Nanobody Recognition of a Salinimicrobium Receiver Domain

The target is a response regulator receiver domain-containing protein from the bacterium Salinimicrobium. Receiver domains typically accept a phosphoryl group on a conserved aspartate during two-component signaling.

Target sequence: MKTNRELEILIVEDDLIISRLHKFSLKGALKNDIKIVGNGREALSYLDEVAEEKQKILVLLDLNMPVMNGWDFLEACHTRPYANQLVVMVVTSSLFRHDNKRALDYPRVMGFYSKPLRKEHIPQILEHPEVAPLIS

The site combines the helix residues N84, N100, K101, L104 and D105, the loop Y106 to M110, the strand residues G111 to Y113, and a second patch around H128, P129, E130 and P133. It is largely nonpolar, with charge at K101, D105 and E130.

The binder is a nanobody of 116 residues, numbered sequentially along the chain. All structures and outcomes described here were computed; none was measured in a laboratory.

Starting nanobody sequence: EVKLVESGGGLVQPGGSLRLSCAASGSLSRFFRVGWYRQTPGKQRDLVADILLGGIKTYGDSVKGRFTISRDNTKNTVYLQMNSLKPEDTAVYYCYGLEINGKMYWGQGTQVTVSS

In the starting model, binder F32 and R33 in CDR1 met target L104, P107 and M110. CDR2 lay along D105 and P107, CDR3 reached L104, M110 and P129, and framework residues Y37, Q44 and W106 covered the second patch. In each trial, the edited design was compared with the parent, the best design so far.

1. Trial 1 made a single CDR2 edit, G54S. It ranked better than the parent and became the new parent. Binder G54 had hydrogen-bonded to target D105 through its backbone; S54 did so through its side chain. A polar hydroxyl probably suits the acidic D105 better than glycine, which has no side chain to offer.

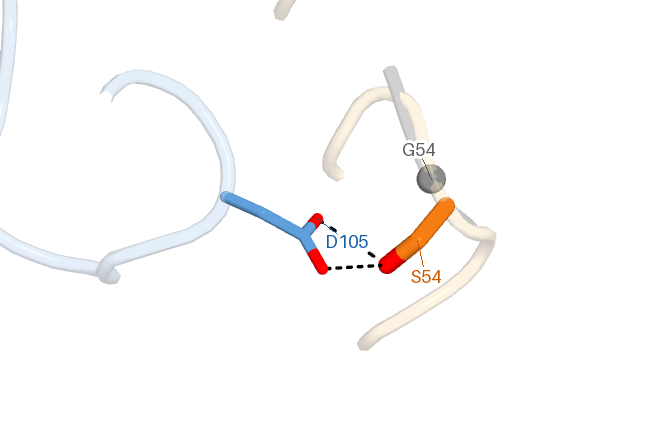
Close-up of G54S, with the old side chain in gray, the new one in orange and target residue D105 in blue. The close-ups each come from a single predicted structure, whose polar contacts are dashed; some don't hold up in repeat predictions, and the text doesn't count them.

2. Trial 2 joined a CDR1 edit to a CDR3 edit, F32S + G102P. The pair outperformed the parent in silico and was carried forward. Binder F32 had touched target L104 and M110, while S32 kept only L104. P102 packed against G111 and Y113, where G102 had made only marginal contact. Binder R33 also gained hydrogen bonds to the backbone of L104, Y106 and V109. Proline's added nonpolar surface may have helped, but the two edits were not separated.

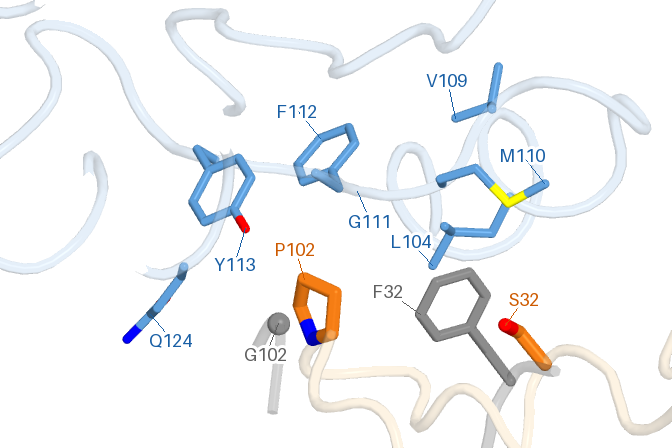
Close-up of F32S + G102P beside target residues L104, V109, M110, G111, F112, Y113 and Q124.

3. Trial 3 changed two neighbors in CDR1, L28I + S29L. The result was level with the parent, which was kept. Neither position had a lasting contact with the target before or after the edits, which probably explains why the swaps made so little difference.

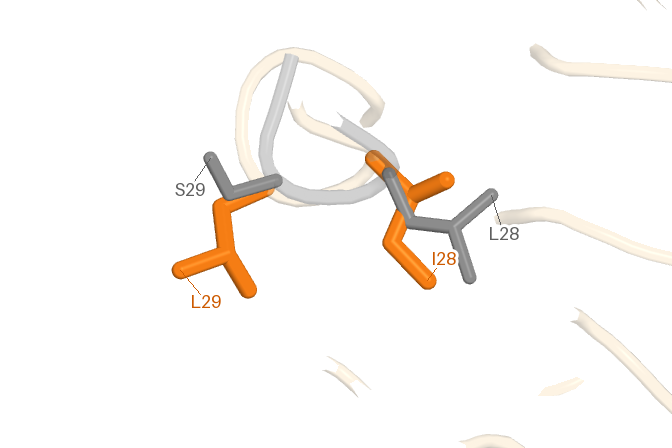
Close-up of L28I + S29L, where no target residue is close enough to be drawn.

4. Trial 4 combined I56T in CDR2 with P102G in CDR3. It ranked worse, so the parent stayed. Binder I56 had only grazed target D105, and T56 made no lasting contact. G102 gave up the packing of P102 against G111 and Y113, and R33 lost its hydrogen bonds to the backbone of L104 and Y106. Binder L53 gained contact with K101. Lost nonpolar surface at position 102 is a plausible cause, though the edits came together.

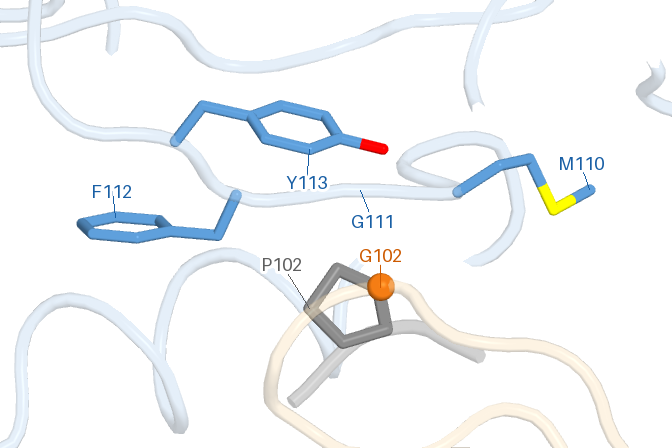
Close-up of P102G beside target residues M110, G111, F112 and Y113.

5. Trial 5 tested F31L in CDR1. It ranked about equal to the parent, which remained in place. Neither F31 nor L31 had a lasting contact with the target, so exchanging an aromatic side chain for a smaller nonpolar one probably left the interface much as it was.

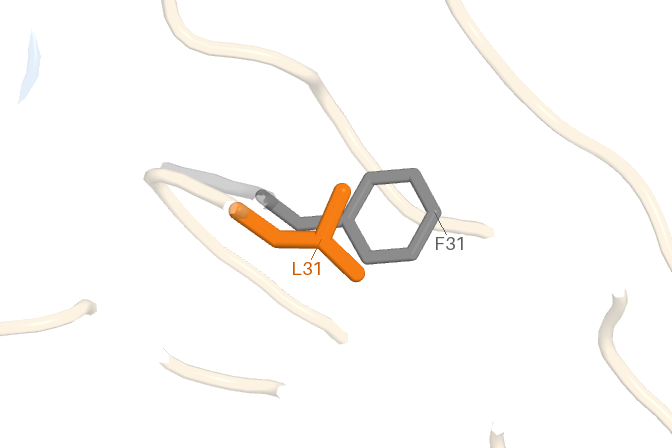
Close-up of F31L, where no target residue is close enough to be drawn.

6. Trial 6 made four edits, S54G + I56R + I100L + P102G. The combination underperformed in silico, and the parent was retained. G54 returned to a backbone hydrogen bond with target D105, and R56 made only slight contact with D105 and P107. L100 lost the packing of I100 against K101, and G102 lost that of P102 against G111 and Y113. R33 dropped two backbone hydrogen bonds, to L104 and V109. The weakened CDR3 packing may have contributed, but no single edit can be blamed.

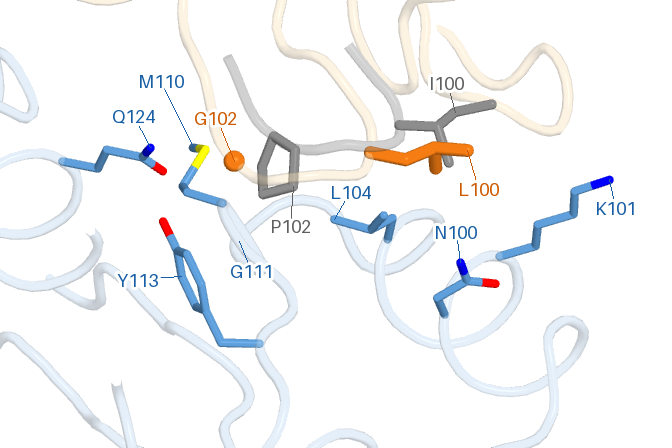
Close-up of I100L + P102G beside target residues N100, K101, L104, M110, G111, Y113 and Q124.

7. Trial 7 placed a phenylalanine in CDR1 again, S32F. It ranked far worse, and the parent was kept. F32 made more contact than S32, touching target K101 as well as L104, yet binder T58 lost its packing against P107. The larger ring may fit poorly in this version of the interface, although the starting design also carried F32.

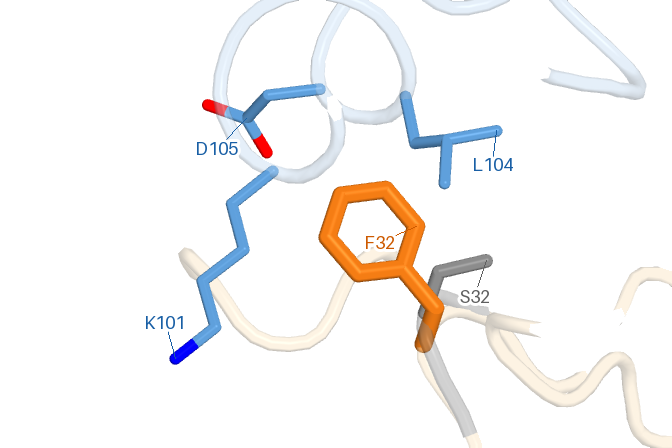
Close-up of S32F beside target residues K101, L104 and D105.

8. Trial 8 brought together S32W + R33K + T58I + L98Q. It was expected to reduce affinity greatly, and the parent stood. In the parent, S32 met target L104, R33 hydrogen-bonded to the backbone of L104, Y106, P107 and V109, T58 met P107, and L98 met M110. The edited design had no reliable predicted placement, so its new contacts cannot be read. Four edits at contact positions leave the cause unresolved.

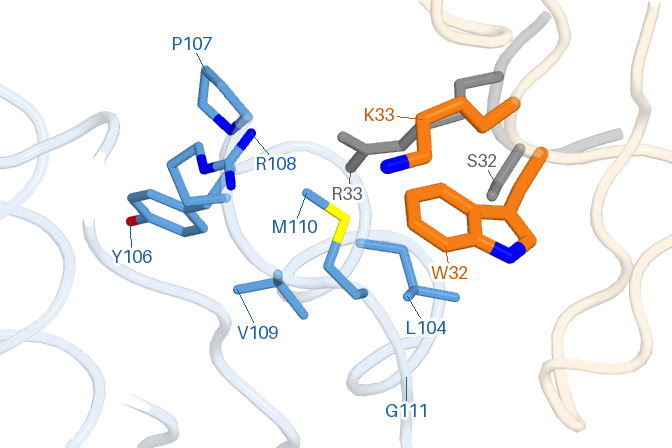
Close-up of S32W + R33K beside target residues L104, Y106, P107, R108, V109, M110 and G111.

9. Trial 9 shortened a CDR3 side chain, M104V. It fell far below the parent, which was not replaced. M104 had packed against target P129; V104 made no lasting contact. Binder R33 also lost its hydrogen bond to the backbone of L104, and D61 lost its bond to N84. Valine is probably too small to replace methionine's nonpolar contact here.

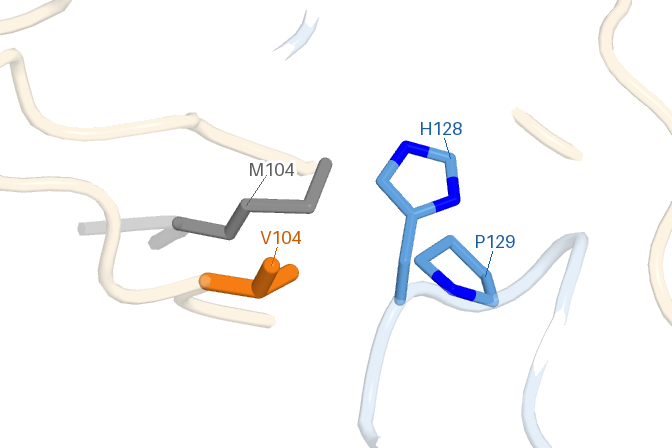
Close-up of M104V beside target residues H128 and P129.

10. Trial 10 removed a charge from CDR3, E99A. The ranking hardly moved, and the parent was unchanged. Neither E99 nor A99 had a lasting contact with the target, so the negative charge appears to have been dispensable.

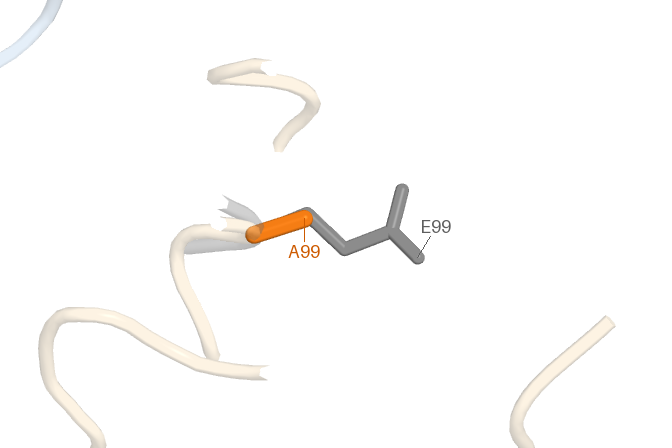
Close-up of E99A, where no target residue is close enough to be drawn.

11. Trial 11 paired S32T in CDR1 with L52M in CDR2. It ranked far worse, leaving the parent in place. In the parent, S32 lay against target L104, and L52 against D105 and P107. The edited design again lacked a dependable predicted placement, so the contacts do not explain the drop or show which edit mattered.

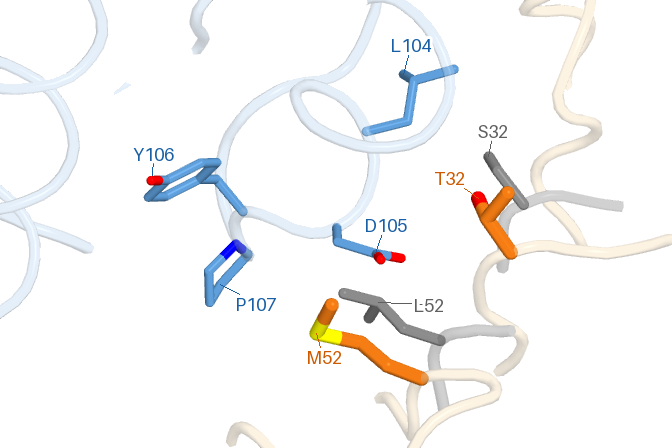
Close-up of S32T + L52M beside target residues L104, D105, Y106 and P107.

12. Trial 12 combined L52M in CDR2 with P102F in CDR3. It underperformed by a wide margin in silico, and the parent was kept. M52 held target D105 but lost P107. F102 spread over A103, L104, V109, M110, G111 and F112, while R33 and L98 both lost M110, and S54 lost its hydrogen bond to D105. Binder D46 formed a salt bridge with K56 but also sat near the like-charged E130. The bulky ring may have gained its contacts at the expense of others, though L52M was present too.

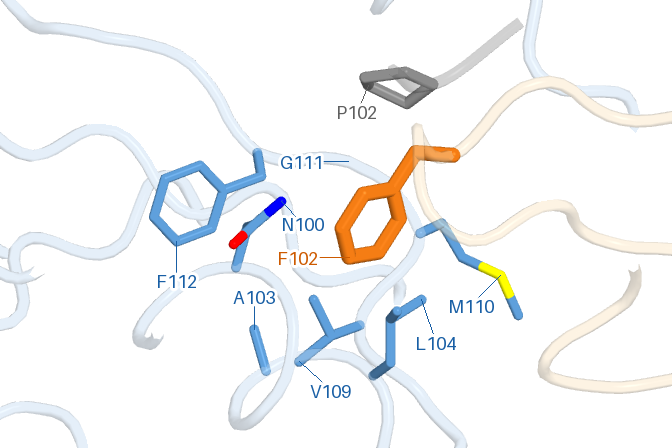
Close-up of P102F beside target residues N100, A103, L104, V109, M110, G111 and F112.

13. Trial 13 changed four contact residues, R33T + L52F + T58Y + M104Q. It was expected to reduce affinity strongly, so the parent remained. The parent used R33 for hydrogen bonds to the target backbone, L52 and T58 against P107, and M104 against P129. No trustworthy placement was predicted for the edited design. Threonine cannot supply arginine's charge or length, but the separate effects remain unknown.

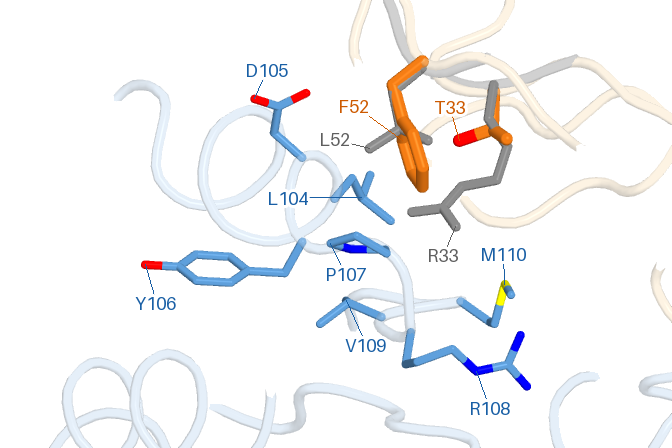
Close-up of R33T + L52F, laid onto the earlier design's pose, beside target residues L104, D105, Y106, P107, R108, V109 and M110.

14. Trial 14 introduced a charge into CDR3, L98E. It ranked far worse, and the parent held. L98 had packed against target M110, whereas E98 made only faint contact with M110 and G111. Binder R33 also lost its hydrogen bond to the backbone of L104. A negative charge is probably a poor substitute for a nonpolar side chain beside methionine.

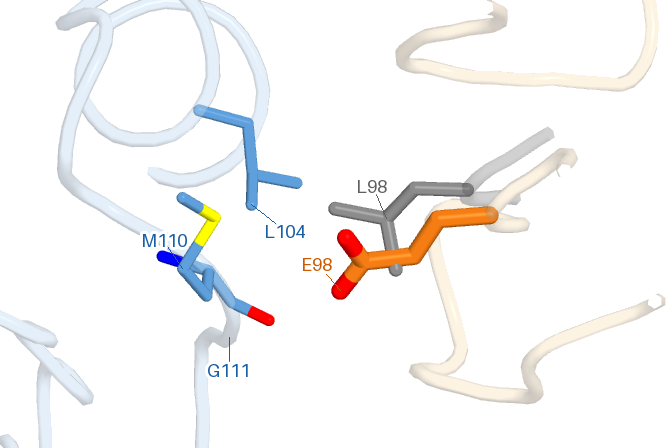
Close-up of L98E beside target residues L104, M110 and G111.

15. Trial 15 joined F31L + I56R + T58A + E99A. It ranked better and became the new parent. R56 hydrogen-bonded through its side chain to the backbone of target D105 and packed against P107, where I56 had only brushed D105. A58 kept the contact with P107, and M104 added H128, though R33 lost its packing against M110. L31 and A99 still made no lasting contact. Arginine's positive charge plausibly suits the ground near D105, but the four edits share the credit.

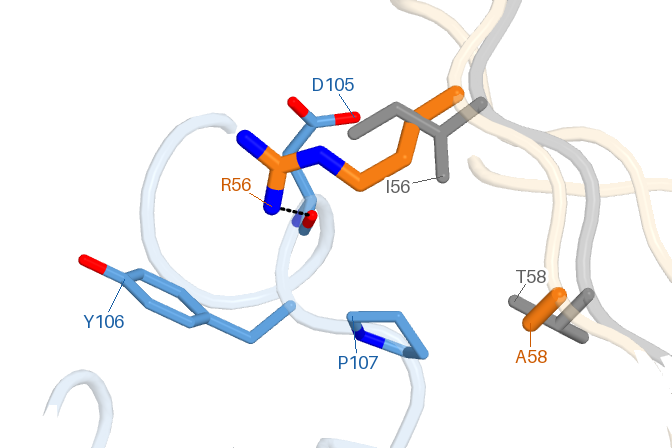
Close-up of I56R + T58A beside target residues D105, Y106 and P107.

16. Trial 16 lengthened a polar CDR3 side chain, N101Q. It ranked on a par with the parent, which was retained. Neither N101 nor Q101 made lasting contact with the target, so the extra length probably had little to act on.

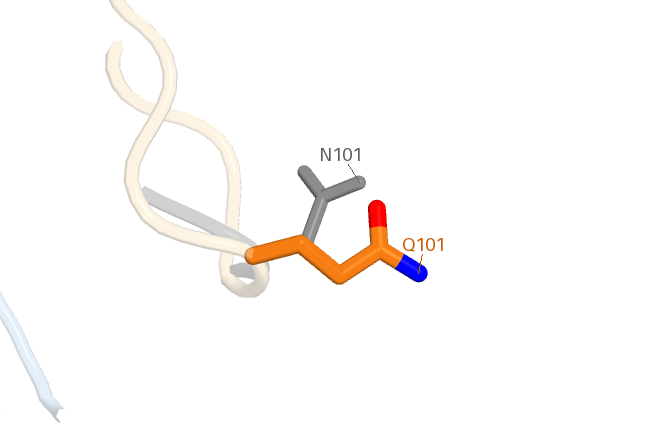
Close-up of N101Q, where no target residue is close enough to be drawn.

17. Trial 17 paired L53I in CDR2 with N101Q in CDR3. There was no meaningful change in rank, and the parent stayed. I53, like L53, only skimmed target D105, and Q101 remained without lasting contact. Binder I100 gained L104, while R45 lost P129 and M104 lost H128. These small gains and losses may have roughly offset one another.

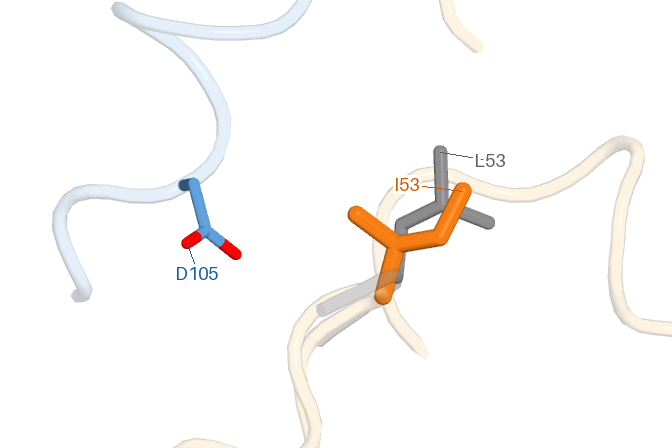
Close-up of L53I beside target residue D105.

18. Trial 18 made four edits, L52N + R56S + L98N + I100P. It ranked far worse, and the parent was kept. N52 hydrogen-bonded to target D105 but lost P107, S56 lost all lasting contact, and N98 exchanged packing against M110 for a hydrogen bond to its backbone. P100 met L104 instead of K101. A58 lost P107, and P102 lost G111. The new polar bonds probably did not repay the lost nonpolar packing, although the edits cannot be separated.

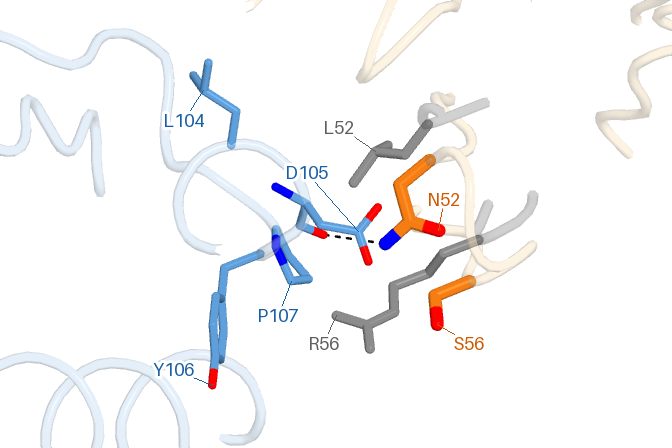
Close-up of L52N + R56S beside target residues L104, D105, Y106 and P107.

The best design overall was the one from trial 15, which ranked far better than the starting nanobody. It carries F31L, F32S, G54S, I56R, T58A, E99A and G102P.

Final nanobody sequence: EVKLVESGGGLVQPGGSLRLSCAASGSLSRLSRVGWYRQTPGKQRDLVADILLSGRKAYGDSVKGRFTISRDNTKNTVYLQMNSLKPEDTAVYYCYGLAINPKMYWGQGTQVTVSS

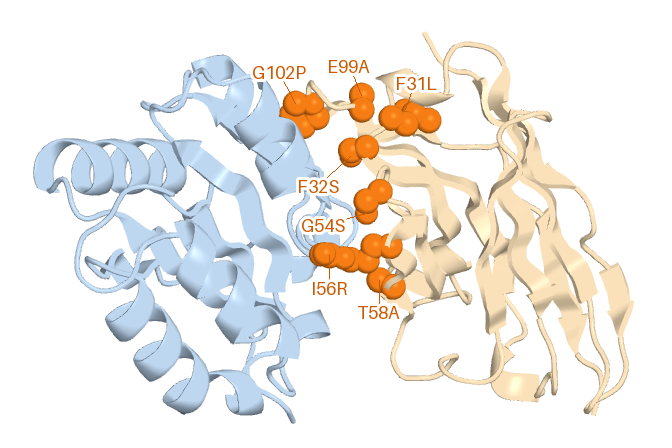
The whole final complex, with the target in pale blue, the binder in pale orange and the side chains that differ from the start shown as orange spheres.

What this target wants from a binder, as far as the predictions show, is nonpolar packing combined with a few well-placed polar groups. The clearest evidence comes from single edits. Position 98 favors leucine against M110, and glutamate there should be avoided. Position 104 favors methionine against P129, since valine was too little. Position 54 favors serine facing D105, and position 32 favors serine over phenylalanine once P102 is present.

Other preferences are less certain because edits came together. Position 33 favors arginine, which reaches several backbone groups between L104 and V109; designs with lysine or threonine there ranked far worse. Position 52 favors leucine against D105 and P107, as every design with methionine, phenylalanine or asparagine did poorly. Proline at 102 appeared in the better designs, while glycine and phenylalanine appeared in worse ones. Arginine at 56 with alanine at 58 looks favorable beside D105 and P107, yet arginine at 56 also occurred in a design that ranked worse. Isoleucine at 100 was kept, with leucine and proline tested only in weaker combinations.

Positions 28, 29, 31, 99 and 101 lay away from the target and tolerated the changes tried, so they offer freedom more than expected affinity. Framework residues Y37, Q44, D61 and W106 also contribute contacts but were never edited, so their preferences remain open.